# Editing a minibinder against a Myxococcales GFA family protein

The surface this binder covers is a patch of beta strands and their neighbouring loops on a GFA family protein from a Myxococcales bacterium. The binder, 85 residues long, meets it mainly with strands of its own. All structures and outcomes here are computed, and none has been checked by experiment.

Target sequence: MSGLSGHCHCGQCKYSVEHEGVFHFCCSCESCTRLSAGGRLLGISVPDETFKSEGPLKLYAYPGGSGEQIELSFCGNCSSQLFARPLQHKGIVILRAGTLDKGIGFKPRKFIFVDEGYDWDLHSF

Starting binder: NKERKKMKRVIKRVIKKFLKRRGLKAERIVDMAMSERERVVIVTAKDGDKTITYTFVAKRKDKFYYIDIFRENEDEPRKLKVKAQ

Here is the predicted structure of the unmutated complex.
Amino acid sequence: MSGLSGHCHCGQCKYSVEHEGVFHFCCSCESCTRLSAGGRLLGISVPDETFKSEGPLKLYAYPGGSGEQIELSFCGNCSSQLFARPLQHKGIVILRAGTLDKGIGFKPRKFIFVDEGYDWDLHSF
Amino acid sequence: NKERKKMKRVIKRVIKKFLKRRGLKAERIVDMAMSERERVVIVTAKDGDKTITYTFVAKRKDKFYYIDIFRENEDEPRKLKVKAQ
Repeated sequence: MSGLSGHCHCGQCKYSVEHEGVFHFCCSCESCTRLSAGGRLLGISVPDETFKSEGPLKLYAYPGGSGEQIELSFCGNCSSQLFARPLQHKGIVILRAGTLDKGIGFKPRKFIFVDEGYDWDLHSF
Repeated sequence: NKERKKMKRVIKRVIKKFLKRRGLKAERIVDMAMSERERVVIVTAKDGDKTITYTFVAKRKDKFYYIDIFRENEDEPRKLKVKAQ
């Protein structure tokens, strides 16, 4: 059984997933660049029914590109952003790959909304 | 706007045709992301007792929509090119 797991910087928030991820991706849309503060979001979509989390999470809700509210979960102690949910569609959770436990692979299959990113965000060196 | 509506119609048609050819019915369709020129849709479909999830990434370039269709657990997407008119 393959799966994913992750934790925040301080270790108080954790998640586990009984799935390898439906879609691994990078995203440079406006929200993703702002929330990541790293020029791009590194994401993994997983089925919500396979996902569990625990710890002192805080929530930030914002409108997505479709107008649908998205709920970002971050650690209330160390501010690590762990995962997000579209509030009107409770079937998908989007993990932040930078919170994956070490040893778990991340293989982005597509870079979406590249044109919305910063021109200093280097896609190759 | 007019371009977003057009892309929405095209992607909806592509999803419907893709599933029909495979004898599948959509159980859930989620717009993961969208802009004027790019749209990402996650489609969960039933195959007997199991579900299959596809991710459709559509991008407009010139007169065409380029659509990558990713099936979970497969490395290579299926690629389509559809006239935008």

Each variant is built on the baseline, the best design so far, and compared with it. Edits always refer to the binder.

1. M34, on the binder's first strand, rests against target S66. Is binding impaired by M34V? Yes, the prediction is severe impairment, and the edit is dropped. The variant has no reliable placement on the target. Perhaps short, branched valine cannot supply methionine's flexible reach.

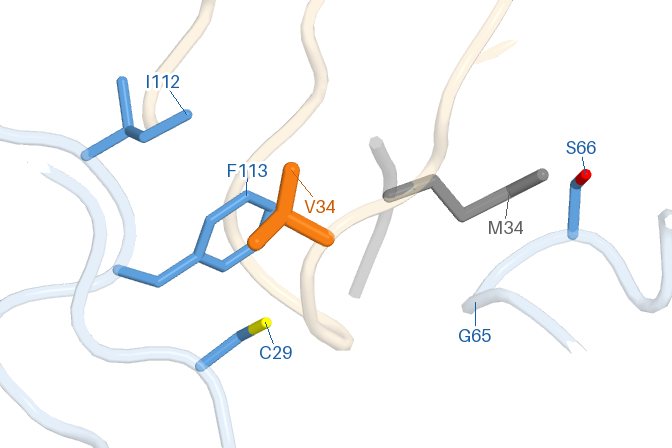
M34V, laid onto the earlier pose near target G65, S66, I112 and F113, with the old side chain gray, the new one orange and target residues blue. Throughout, dashed lines are the polar contacts of just the one model drawn; the description keeps to bonds found in a majority of the models.

2. Could I11V/A26L/E72A strengthen binding? Helix residue I11 and strand residue A26 have no consistent target contact, while loop residue E72 grazes target H19 and V22. Yes, binding likely improves, and this becomes the baseline. V11 and L26 still make no lasting contact, and A72 only brushes target G21, V22 and R109. Binder I42 picks up target V22, while binder R28 loses target G91. These shifts don't clearly explain the gain.

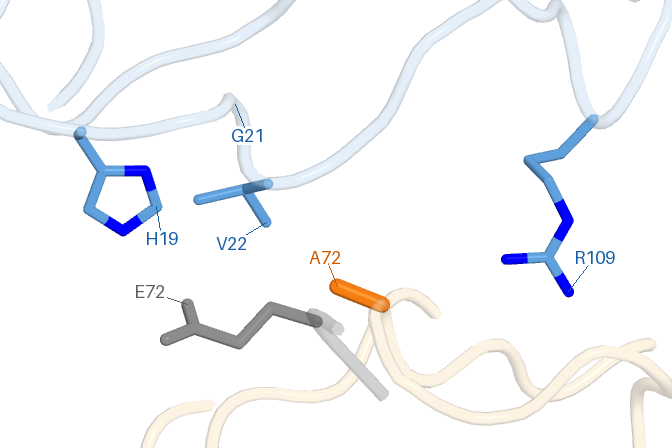
E72A, with target H19, G21, V22 and R109.

3. A33, on the first strand, sits against target F113. Is A33G bad news for binding? No, it is predicted to be good news, and the edit is kept. Glycine hardly reaches that ring, but binder V40 now meets it, binder V57 meets target I112, and binder D31 meets target S66. Removing the methyl group may let the sheet settle closer.

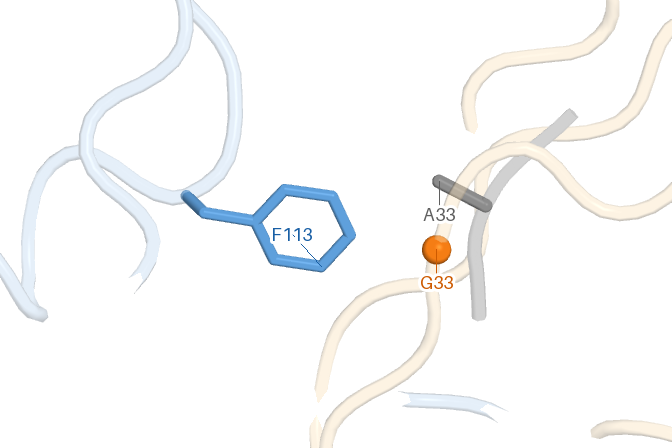
A33G, with target F113.

4. Would swapping the baseline for G33Y/T55V/V57S improve our hit? G33 skims target F113; on the third strand, T55 contacts target F23 and V57 contacts target K110 and I112. No, the prediction is a major setback, so the baseline stays. No dependable complex emerges. Tyrosine may crowd a tight spot and serine may give up nonpolar contact, but the three edits cannot be separated.

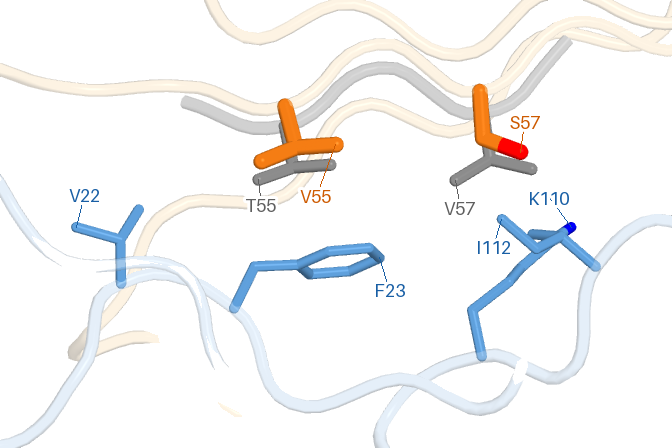
V57S and T55V, with target V22, F23, K110 and I112.

5. S35 on the first strand touches target F113, T53 on the third touches target V22, and loop residue P77 grazes target R109. Does S35N/T53Y/P77E at least match the baseline? Yes, it is predicted to surpass it, and all three edits carry forward. N35 keeps F113 and hydrogen-bonds to target E116. Y53 keeps V22, reaches target P47 and hydrogen-bonds to target E49, while E77 has no consistent contact. Adding donors for two acidic side chains plausibly helps, though neither edit is tested alone.

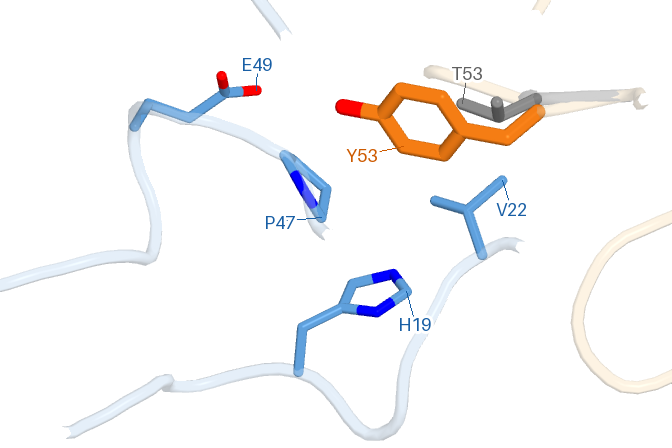
T53Y, with target H19, V22, P47 and E49.

6. Were the binder to carry D31E/R39L/D75P, how would it fare? Strand residues D31 and R39 respectively touch target S66 and graze target F113, and loop residue D75 hydrogen-bonds to target R109 through its backbone. It is likely on par with the baseline, which stays. E31 hydrogen-bonds to S66 but approaches the like-charged target E68, effects that may cancel. L39 has no lasting contact, and P75 keeps the backbone bond, since proline still has a carbonyl to offer.

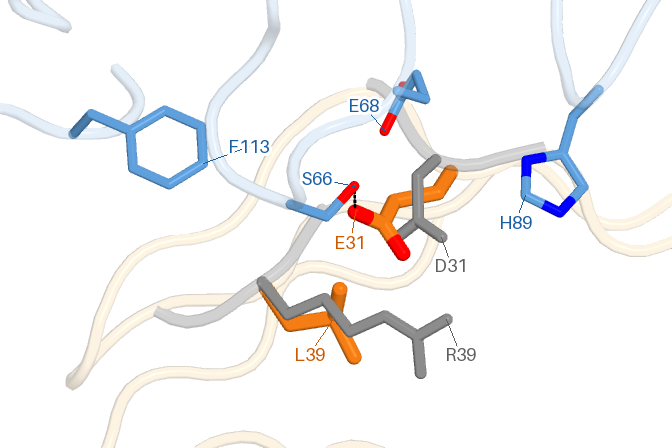
D31E and R39L, with target S66, E68, H89 and F113.

7. E36 lies in the loop after the first strand, without a regular partner on the target. Does E36N impair binding? No, predicted binding is preserved, and the baseline is unchanged. Asparagine finds no partner either, so the charge here probably matters little.

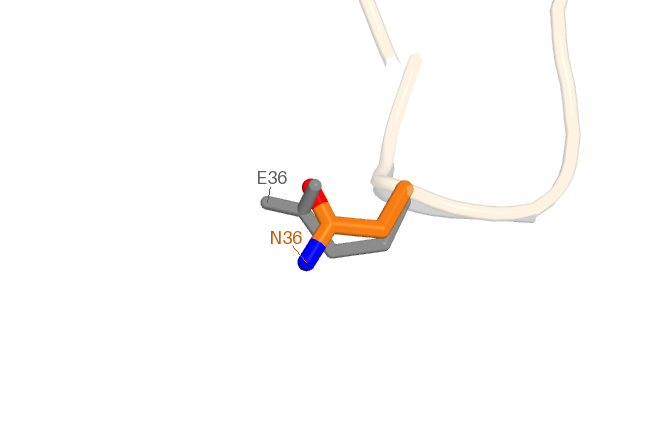
E36N, with no target residue close enough to draw.

8. Could E38D/A72L/N73D boost binding? On the second strand, E38 lies against target I112 and F113 and hydrogen-bonds to the F113 backbone. In the loop, A72 touches target V22 and N73 hydrogen-bonds to target E20. No, binding likely falls sharply, and the edits are discarded. L72 keeps V22, but the shorter D38 retains only its packing against F113, and D73 loses E20, possibly through charge repulsion. Nearby packing also rearranges, so the cause may be shared.

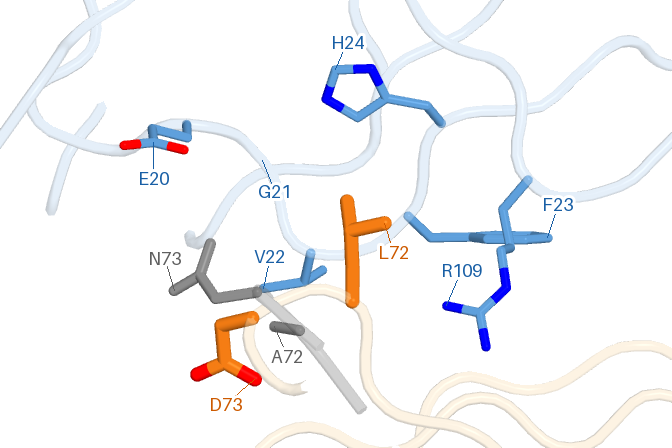
A72L and N73D, with target E20, V22, F23, H24 and R109.

9. D68, on the fourth strand, forms a salt bridge with target K110. Is D68E bad news? It is predicted to be neither good nor bad, so D68 stays. Glutamate makes the same bridge, suggesting that the flexible lysine accommodates either length.

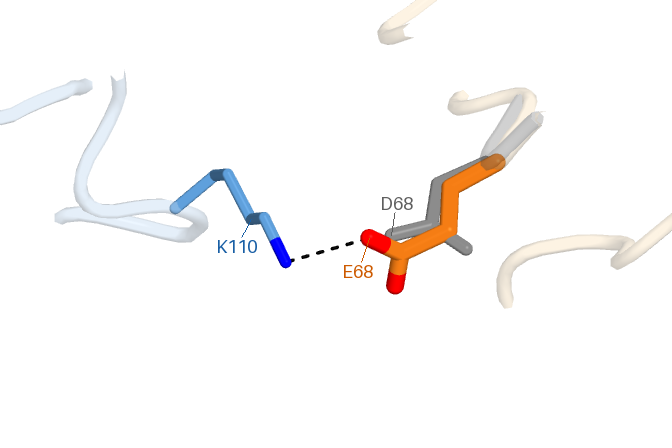
D68E, with target K110.

10. V30 on the first strand contacts target I92, T55 contacts target F23, and N73 bonds to target E20. Would V30R/T55V/N73R improve our hit? No, it is a large predicted setback and is set aside. None of the new residues holds a contact, and binder M34 and V57 lose target S66 and I112. Arginine may be too bulky for position 30, but no single edit can be blamed.

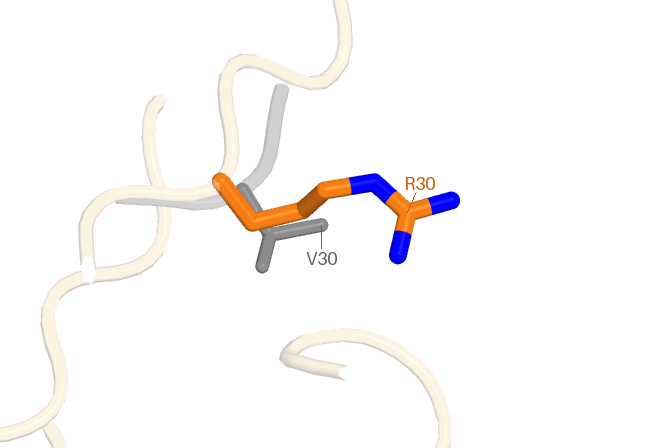
V30R, with the old binder laid onto the new pose and no target residue close enough to draw.

11. D31 rests against target S66. Does D31S clear the bar set by the baseline? Yes, it is predicted to match it, without replacing it. Serine hydrogen-bonds to S66, as glutamate did, so this position appears to accept several polar side chains.

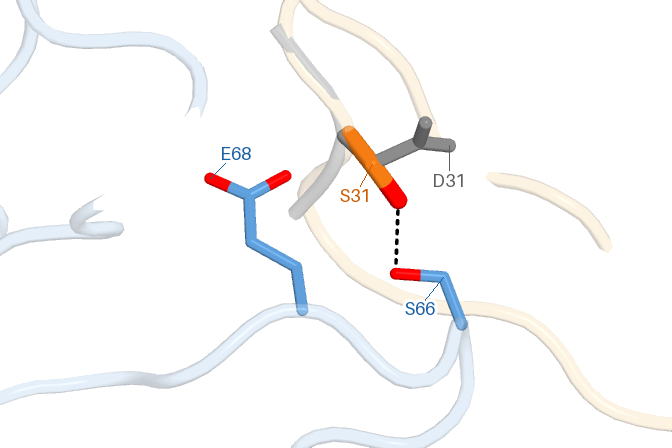
D31S, with target S66 and E68.

12. E38 contacts target I112 and F113 and bonds to the latter's backbone. How would the binder fare with E38A? Likely worse than the baseline, so glutamate stays. Alanine still touches F113 but loses I112 and the hydrogen bond. Aspartate lost the same contacts, which suggests that glutamate's length matters as well as its acidic tip.

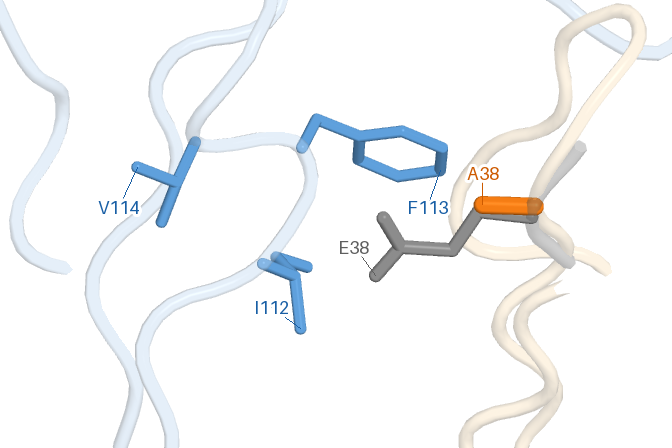
E38A, with target I112, F113 and V114.

13. Is binding impaired by Y53E/N73R? Y53 covers target V22 and P47 and bonds to target E49, while N73 bonds to target E20. Yes, predicted binding is badly impaired, and both edits are dropped. The variant cannot be placed with confidence. Glutamate removes the ring and could repel E49, although N73R also appears in variant 10 and may contribute.

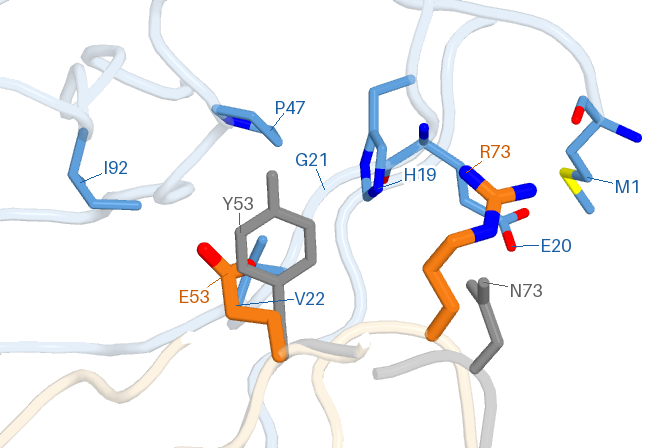
Y53E and N73R, laid onto the earlier pose near target E20, V22, P47 and I92.

14. I42, on the second strand, touches target V22 and I92, and the backbone of loop residue E74 bonds to target R109. Could I42T/E74P strengthen binding? No, it likely stays level, and the baseline holds. T42 keeps only I92, P74 loses its bond, and binder V30 and M32 lose target I92 and F23. Binder Y53 gains I92, but the contacts don't fully explain why the losses are tolerated.

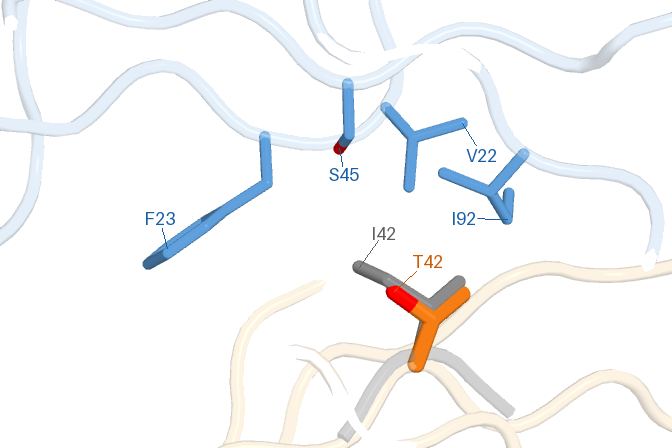
I42T, with target V22, F23, S45 and I92.

15. N73 both touches and hydrogen-bonds to target E20. Would N73Y be bad news? Yes, binding is predicted to weaken, so asparagine stays. Tyrosine contacts target H19 and E20, but its hydrogen bond goes to H19. Aspartate, and arginine where it could be placed, also lose the E20 bond, so a compact amide seems to suit this spot.

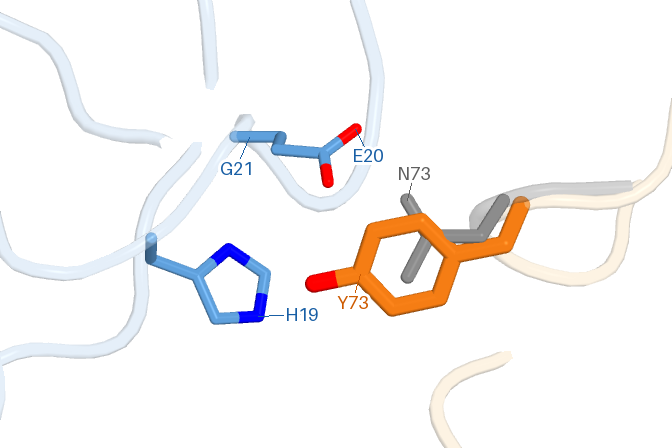
N73Y, with target H19, E20 and G21.

16. V30 touches target I92, and A72 touches target V22. Would V30T/A72E improve our hit? Yes, it is a predicted improvement and becomes the baseline. T30 keeps I92, adds target P86 and hydrogen-bonds to the backbone of target H89. E72 lies along target V22, F23, H24 and R109, bonding to H24's side chain and backbone and, through its own backbone, to R109. Nearby contacts shift too, with binder V57 leaving target K110 and I112. The new hydrogen bonds may explain the gain. Yet E72 made little contact in the starting design, so its value probably depends on the surrounding edits.

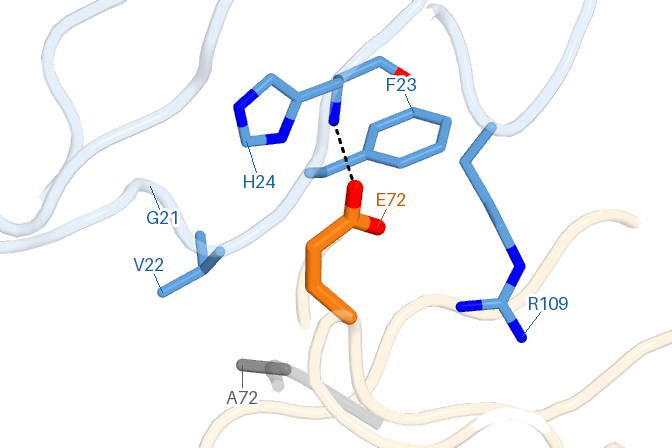
A72E, with target G21, V22, F23, H24 and R109.

Variant 16 is the best design overall, with a confidently modelled interface and far better predicted binding than the start. It carries I11V/A26L/V30T/A33G/S35N/T53Y/P77E.

Final binder: NKERKKMKRVVKRVIKKFLKRRGLKLERITDMGMNERERVVIVTAKDGDKTIYYTFVAKRKDKFYYIDIFRENEDEERKLKVKAQ

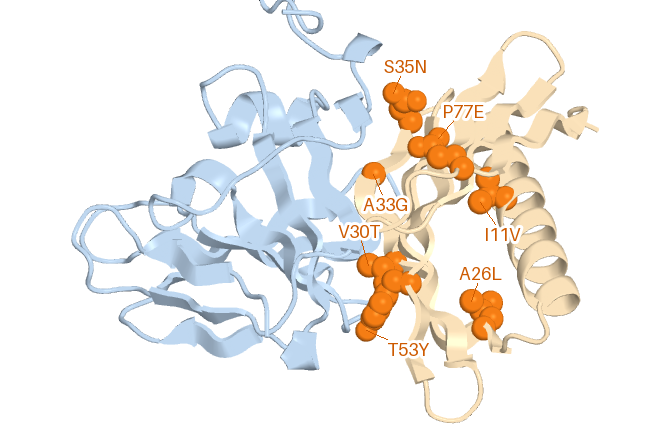
The final complex, with the target pale blue, the binder pale orange and side chains that differ from the start as orange spheres.

What does this target want? The predictions favor a closely fitting sheet, with binder M32, V40, I42 and F70 covering the nonpolar patch around target F23, I92, I94 and I112. They favor glycine at binder position 33, methionine at 34, glutamate at 38 and asparagine at 73. An acid of either length serves at 68, opposite target K110, while 31 and 36 tolerate the polar replacements tried.

With less certainty, because they arrive in groups, the predictions also favor hydrogen-bonding side chains around that patch: binder T30, N35, Y53 and E72. They argue against valine at 34, shortening 38 and tyrosine at 73. Arginine at 30 or 73, tyrosine at 33, glutamate at 53, valine at 55, serine at 57, leucine at 72 and aspartate at 73 occur only in combinations predicted to bind far worse, so each deserves caution.